# Prohead protease (Clostridium estertheticum): minibinder design notes

The target is the prohead protease from Clostridium estertheticum.

Target sequence: MININDFIEETLKTINVPIRFQIYDEDETTYITYLQYLGQNEKFSEDVEEIKGHYVQINVFSLGDYTDIVTKVELLMKEADFKKTNETDLYEEKTHYFHKGLRYFYAEDLTI

Starting binder sequence: MSEYMKLLDRYPEFSPDERVLLSVLAEDVENGDPLEKVEAQAREFGEAFKQPMEDLKELAAAQ

Computed backbone of the complex, before any changes:
Amino acid sequence: MININDFIEETLKTINVPIRFQIYDEDETTYITYLQYLGQNEKFSEDVEEIKGHYVQINVFSLGDYTDIVTKVELLMKEADFKKTNETDLYEEKTHYFHKGLRYFYAEDLTI
Amino acid sequence: MSEYMKLLDRYPEFSPDERVLLSVLAEDVENGDPLEKVEAQAREFGEAFKQPMEDLKELAAAQ
């Protein structure tokens, strides 16, 4: 089985912003966090004996325009065979961060 | 807004990252994931999520 967190970081390594697991506890204009979620009721949620499903969320936070960063994330994730399943947009009124959440599914072939 | 997502309003001190993590737990519970697994996920996210997880379990029991 692959380490999905290492795979996410390798996939996104050319993006020139900080990328952290779950929480970014520093002071930056734009940053990315990622996490795994359970995905029990997603359409890709059923594992079979030889396939393991990975459900991941990429979060782009920015005090400004994140459009170019989100475009790069989407391109790199698609090139690494992650399948986009959902996206959300939020604005954090207290901190003034814009947030784009991107959900992906990755099917790992366990026979390799 | 679901009852589970309204829980975010009870934790105004959470950072944007922590609010994302709480929303993930809330969505997992709302979607019917086993509470045992969601609770294990909350422990991985950090100690700050212990009380929110107890709140989620209470909401699930009321359903």

Every structure here is a computed model, and every outcome rests on predicted interface quality, not on measured affinity, so whether any of these designs really binds is unknown.

## Helix 2 and the loop after it

The first variant makes one swap, P34R, in the binder loop that follows helix 2. It is predicted to improve binding and becomes the running best. Neither the old proline nor the new arginine holds a steady contact with the target, and the only recorded change is elsewhere: binder V20 no longer packs against target H99. The contacts therefore don't explain the gain.

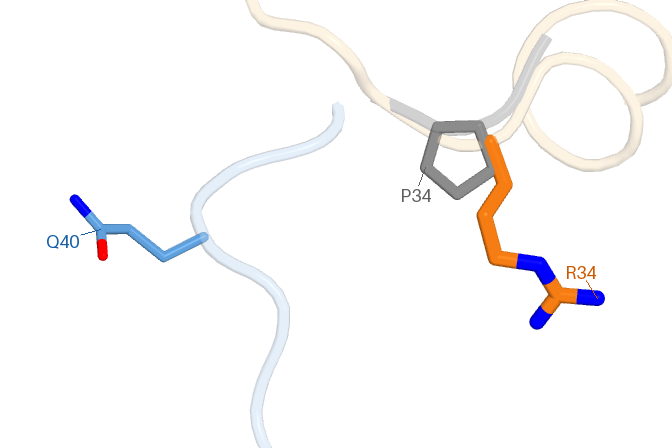
Close-up of P34R with target residue Q40; the old side chain is gray, the new one orange and the target blue. These views use one predicted model apiece and draw its polar contacts as dashes; the description keeps to bonds found in a majority of the models.

The next variant combines E18R and L21E, both on helix 2. It is predicted to bind far worse, and the running best stands. Before the swaps, L21 packs against target Q22, I23 and L35, while E18 only grazes I23. The variant has no reliably modelled interface, so its new contacts can't be read. A likely factor is that L21E puts a charge where a greasy side chain met I23 and L35, though the pair was not separated.

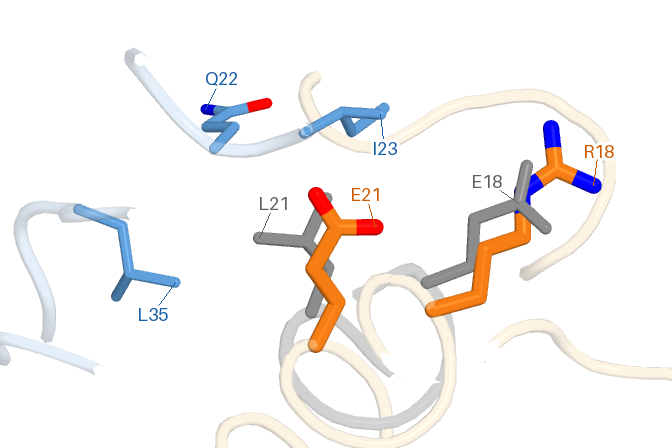
Close-up of E18R and L21E with target residues Q22, I23 and L35.

Four swaps come together next: P12I, D17K, E27H and D28N. Binding is expected to suffer badly, and none is kept. In the running best, the backbone of P12 hydrogen-bonds to target K94, D17 hydrogen-bonds to Y31 and to the backbone of Y24, E27 forms a salt bridge with R103, and D28 packs against L38. With no trustworthy pose for the variant, the damage can't be assigned to one position. Losing the negative charge of E27 opposite R103 is one plausible contributor.

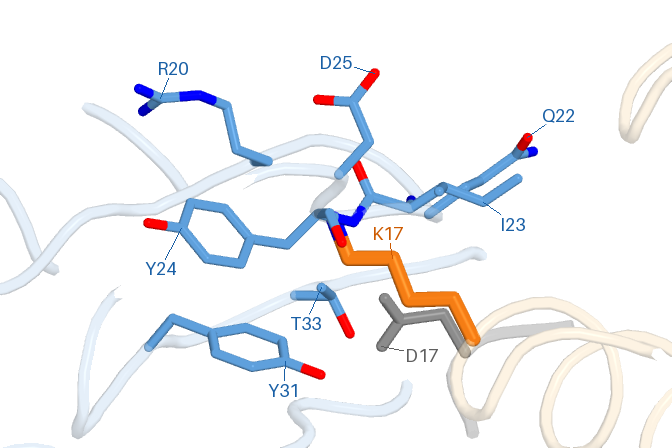
Close-up of D17K, laid onto the earlier design's pose, with target residues R20, Q22, I23, Y24, D25, Y31 and T33.

Position 34 returns with R34S, which trades the arginine for a small, uncharged side chain. This variant is predicted to bind worse, so R34 stays. Serine, like arginine here, has no steady target contact, and V20 regains its packing on H99. That regained contact does not bring a better prediction, and the contacts leave the loss unexplained.

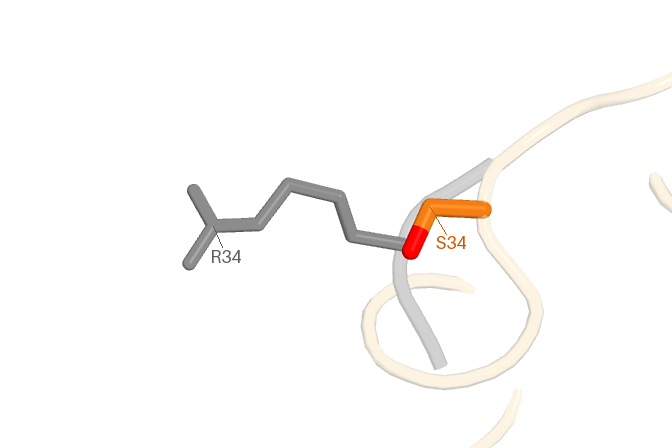
Close-up of R34S, with no target residue close enough to be drawn.

## Position 17, the 32–34 loop and helix 4

D17P and D33K are made together, one on helix 2 and one in the loop. The pair is predicted to improve binding, and both swaps are carried forward. P17 gives up the hydrogen bonds D17 made to Y31 and to the backbone of Y24, and packs instead on Y31, T33 and F61. K33 keeps the packing on L38, adds Q40, and hydrogen-bonds to the backbone of L38 and G39. The P12 backbone loses its bond to K94, while E18 now packs on I23. The new nonpolar packing and the new hydrogen bonds may both help, but their shares are unknown.

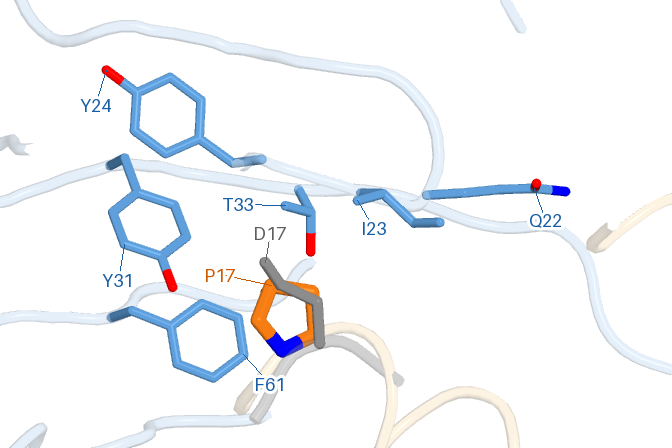
Close-up of D17P with target residues Q22, I23, Y24, Y31, T33 and F61.

E58A removes a charged side chain from helix 4. Binding is predicted to stay about the same, and the swap is not adopted. Neither glutamate nor alanine has a steady contact with the target, which fits a position that matters little to the interface.

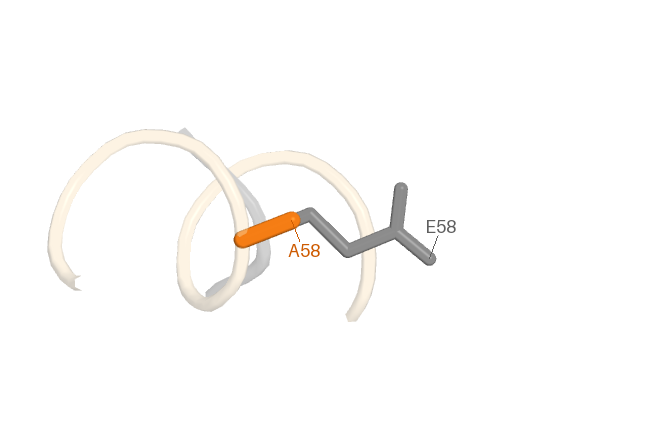
Close-up of E58A, with no target residue close enough to be drawn.

The next variant carries P12V, E18Q, R19W and N31E. It is predicted to impair binding, and the running best is unchanged. V12 now packs on K94, and W19 packs on L90, but R19 had held a salt bridge with E92 that tryptophan cannot make. Q18 merely brushes I23, where E18 had packed, and E31 loses the light touch N31 had on K43. P16, P17 and V20 pick up contacts with Y97, I23 and H99, while P17 loses T33 and V20 loses N59. The lost charge pairing at E92 may outweigh the gains, though four swaps moved at once.

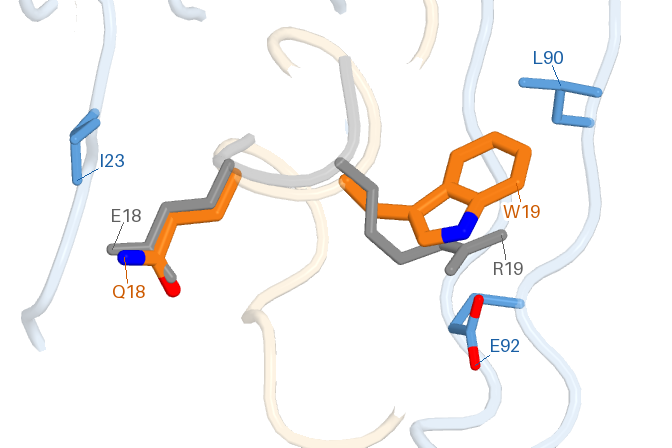
Close-up of E18Q and R19W with target residues I23, L90 and E92.

G32E places a negative side chain in the loop after helix 2. It is predicted to bind better than the running best and replaces it. Both glycine and glutamate touch target K43 only lightly. Glutamate's charge is opposite to that of K43, so a favorable attraction is a reasonable inference even without a firm contact.

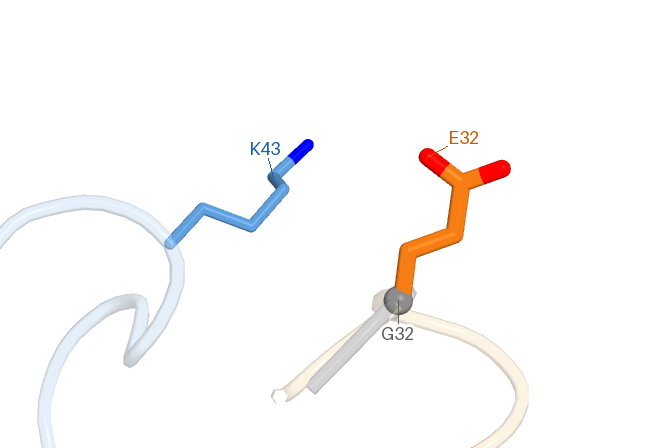
Close-up of G32E with target residue K43.

## Helix 3 and the contact with L38

K37E reverses a charge on helix 3. The predicted outcome is about level with the running best, so K37 stays. Lysine lightly touches L38 and E42; glutamate keeps only the light touch on L38. Such slight contacts fit a small effect.

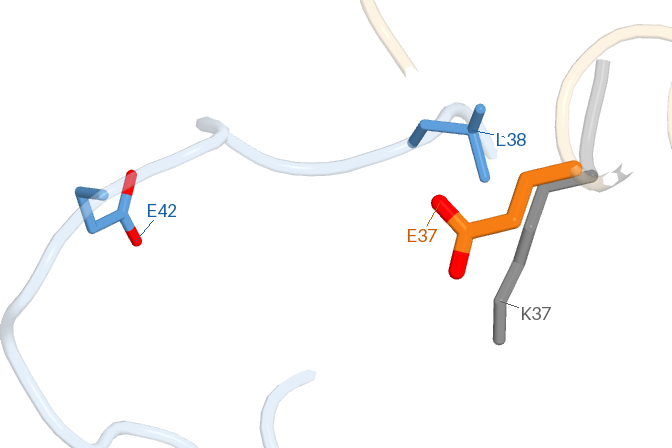
Close-up of K37E with target residues L38 and E42.

D28A shortens a side chain on helix 2. It is expected to hurt binding severely, and D28 is retained. The aspartate packs on L38, but the variant offers no dependable pose to show what alanine does there. Losing the larger side chain may weaken that packing, yet this alone hardly accounts for so large a drop.

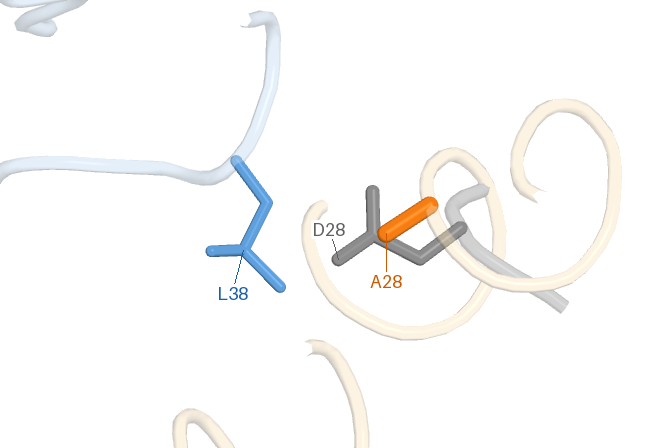
Close-up of D28A with target residue L38.

E32G and K37E are then tried together. The pair is predicted to bind far worse, and both are set aside. G32 has no steady contact where E32 lightly touched K43, and E37 keeps only its light touch on L38. Elsewhere, R34 loses its salt bridge with E42. Since K37E alone changes little, the loss of E32's charge near K43 is a plausible contributor, but the two swaps may also act jointly.

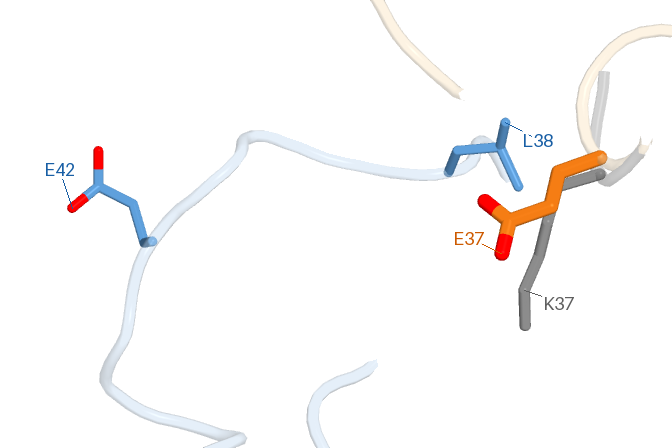
Close-up of K37E with target residues L38 and E42.

## Helix 2 again, and position 44

E18D, R19L, L21I and E44F form the next variant. Binding is predicted to be much poorer, and nothing is carried over. In the running best, E18 packs on I23, R19 pairs with E92, L21 packs on Q22, I23 and L35, and E44 lightly touches F21 and Q22. No reliable interface is modelled after the swaps. R19L certainly removes the positive charge facing E92, which may contribute, but the combination hides each swap's share.

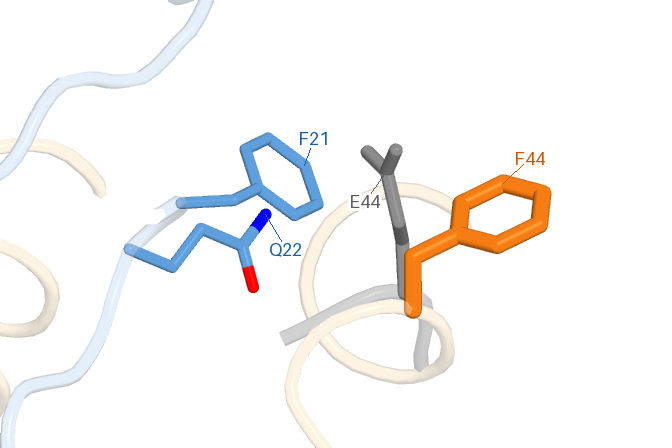
Close-up of E44F, laid onto the earlier design's pose, with target residues F21 and Q22.

M5Q joins D28A in another variant, which is predicted to bind far worse and leaves the running best in place. M5, on helix 1, has no steady target contact, whereas D28 packs on L38. The result matches that of D28A alone, so M5Q gives no sign of a rescue; its own effect remains unknown.

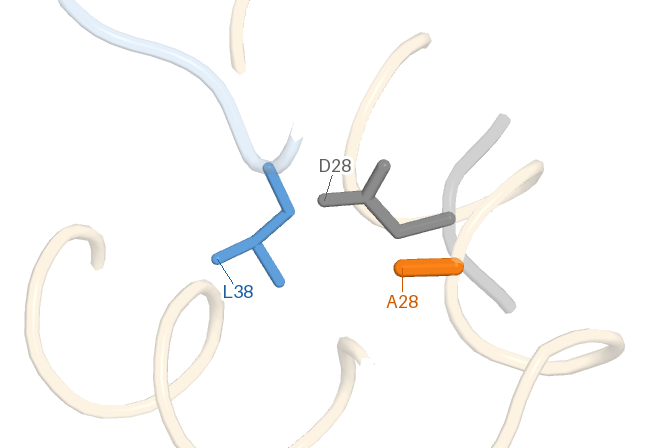
Close-up of D28A, laid onto the earlier design's pose, with target residue L38.

## The loop facing E42 and K43

R34P restores the starting proline at position 34, now in a changed background. By itself it is predicted to impair binding, and R34 is kept. The arginine forms a salt bridge with target E42, while proline only grazes that residue. Losing the opposite-charge pairing is a likely reason.

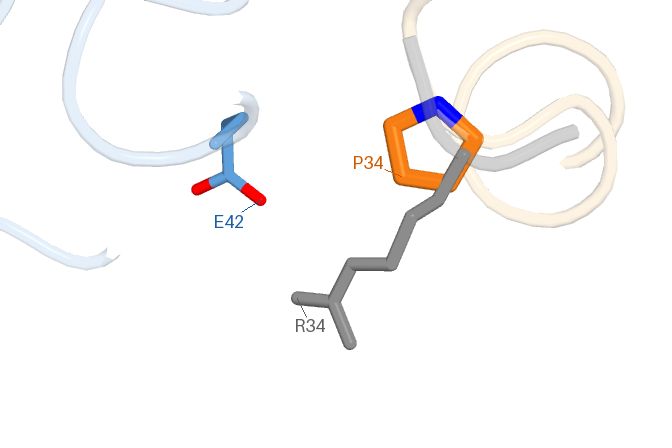
Close-up of R34P with target residue E42.

N31W, E32Q, K33M and R34H change four neighboring positions. The variant is expected to bind far worse, and all four are dropped. N31 lightly touches N41 and K43, E32 lightly touches K43, K33 hydrogen-bonds to the backbone of L38 and G39 while packing on L38 and E42, and R34 pairs with E42. The replacement contacts can't be read from an uncertain model. K33M does remove a charged, hydrogen-bonding group, which may be part of the cost.

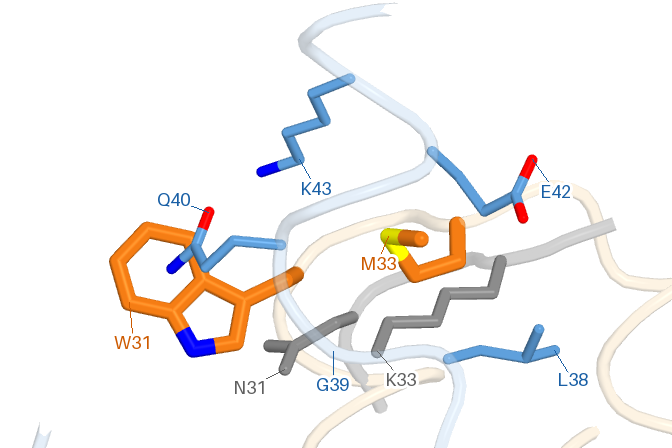
Close-up of N31W and K33M with target residues L38, G39, Q40, E42 and K43.

## Position 44 and the two ends of helix 2

E44Q keeps the side chain's size almost unchanged but removes its charge. It is predicted to bind far worse, and E44 remains. Glutamate lightly touches F21 and Q22; glutamine keeps only Q22. So small a change in contact does not explain so large a predicted loss.

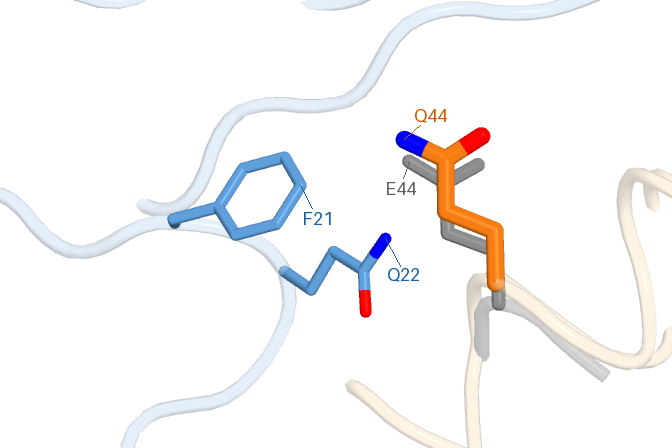
Close-up of E44Q with target residues F21 and Q22.

P12D and N31E both add negative charge, near K94 and K43 respectively. Together they are predicted to impair binding strongly, and neither is adopted. P12 and N31 make only light contacts beforehand, and the variant has no dependable pose. Opposite charge nearby is evidently not enough here, and the contacts give no clear reason.

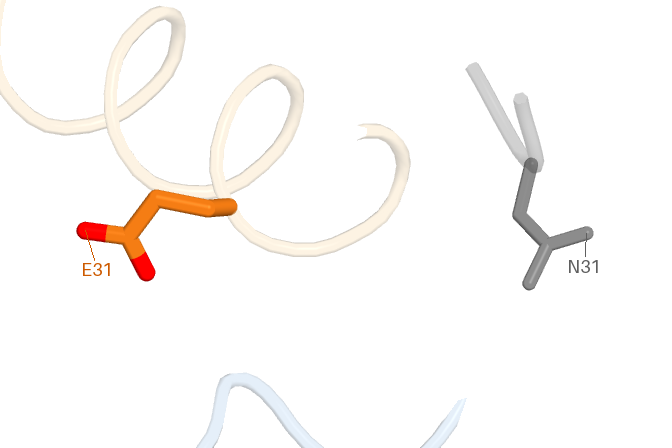
Close-up of N31E, laid onto the earlier design's pose, with no target residue close enough to be drawn.

R19E, E27Q, K33R and K37H are combined next. The prediction is far worse binding, and the running best holds. R19 and E27 form salt bridges with E92 and R103, K33 bonds to the backbone of L38 and G39, and K37 makes light contacts. R19E sets like charges against each other at E92, and E27Q gives up the charge facing R103; either could contribute, but neither is isolated.

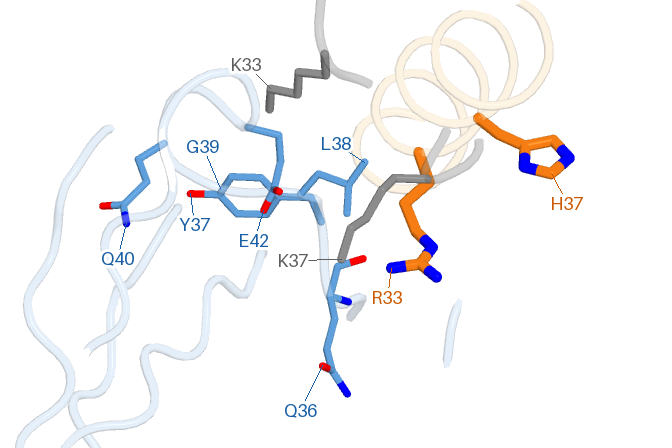
Close-up of K33R and K37H, laid onto the earlier design's pose, with target residues Q36, Y37, L38, G39, Q40 and E42.

## Across helices 2, 3 and 4

D28A, R34P, K37E and E58A are brought together. This variant is predicted to improve binding, and all four swaps enter the running best. A28 and E37 touch L38 lightly, P34 loses the salt bridge with E42, and position 58 remains clear of the target. V24 gains packing on L35 and Y37, while E18 loses I23. The added nonpolar packing may help, but why D28A and R34P are tolerated together here, when each alone is unfavorable, is not clear from the contacts.

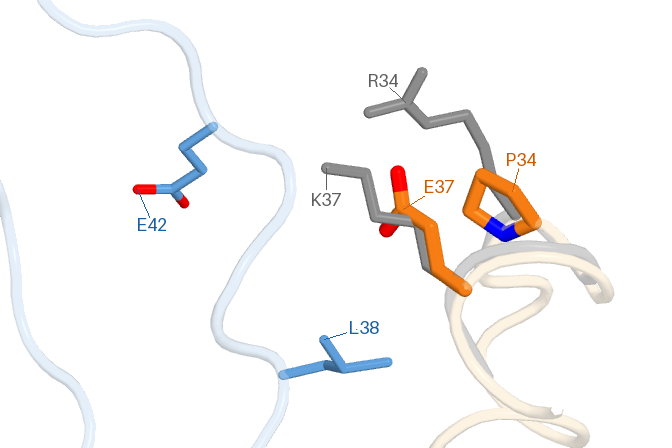
Close-up of R34P and K37E with target residues L38 and E42.

That last variant is the overall best, predicted to bind far better than the starting design. It keeps D17P, G32E, D33K, D28A, K37E and E58A, with proline again at position 34.

Final binder sequence: MSEYMKLLDRYPEFSPPERVLLSVLAEAVENEKPLEEVEAQAREFGEAFKQPMEDLKALAAAQ

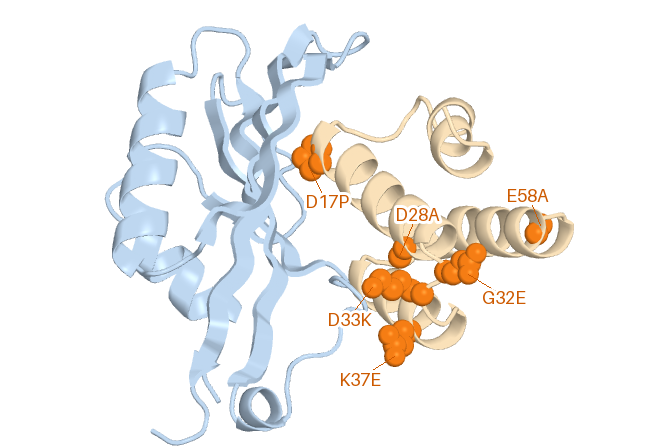
The whole final complex, with the target pale blue, the binder pale orange and the side chains that differ from the start shown as orange spheres.

## What this target wants from a binder

The predictions favor a helix 2 with a nonpolar face and charged partners beside it. P16, P17, L21 and V24 supply packing against target residues including F61, Y31, I23, L35 and Y37. R19 should stay positive opposite E92, and E27 negative opposite R103; every variant that changes either is predicted to do worse, though always alongside other swaps. A charge at position 21 is best avoided, with the same caution.

In the loop, K33 suits the L38–G39 stretch, and a negative residue at 32 is favored near K43. On helix 3, E44 is worth keeping even though its contacts don't show why. Q41 and F45, which meet Q36 and Q22 in the final model, are untested.

Positions 28, 34 and 37 depend on their surroundings: D28A and R34P are each unfavorable alone yet belong to the best combination, so they are better judged together than one at a time.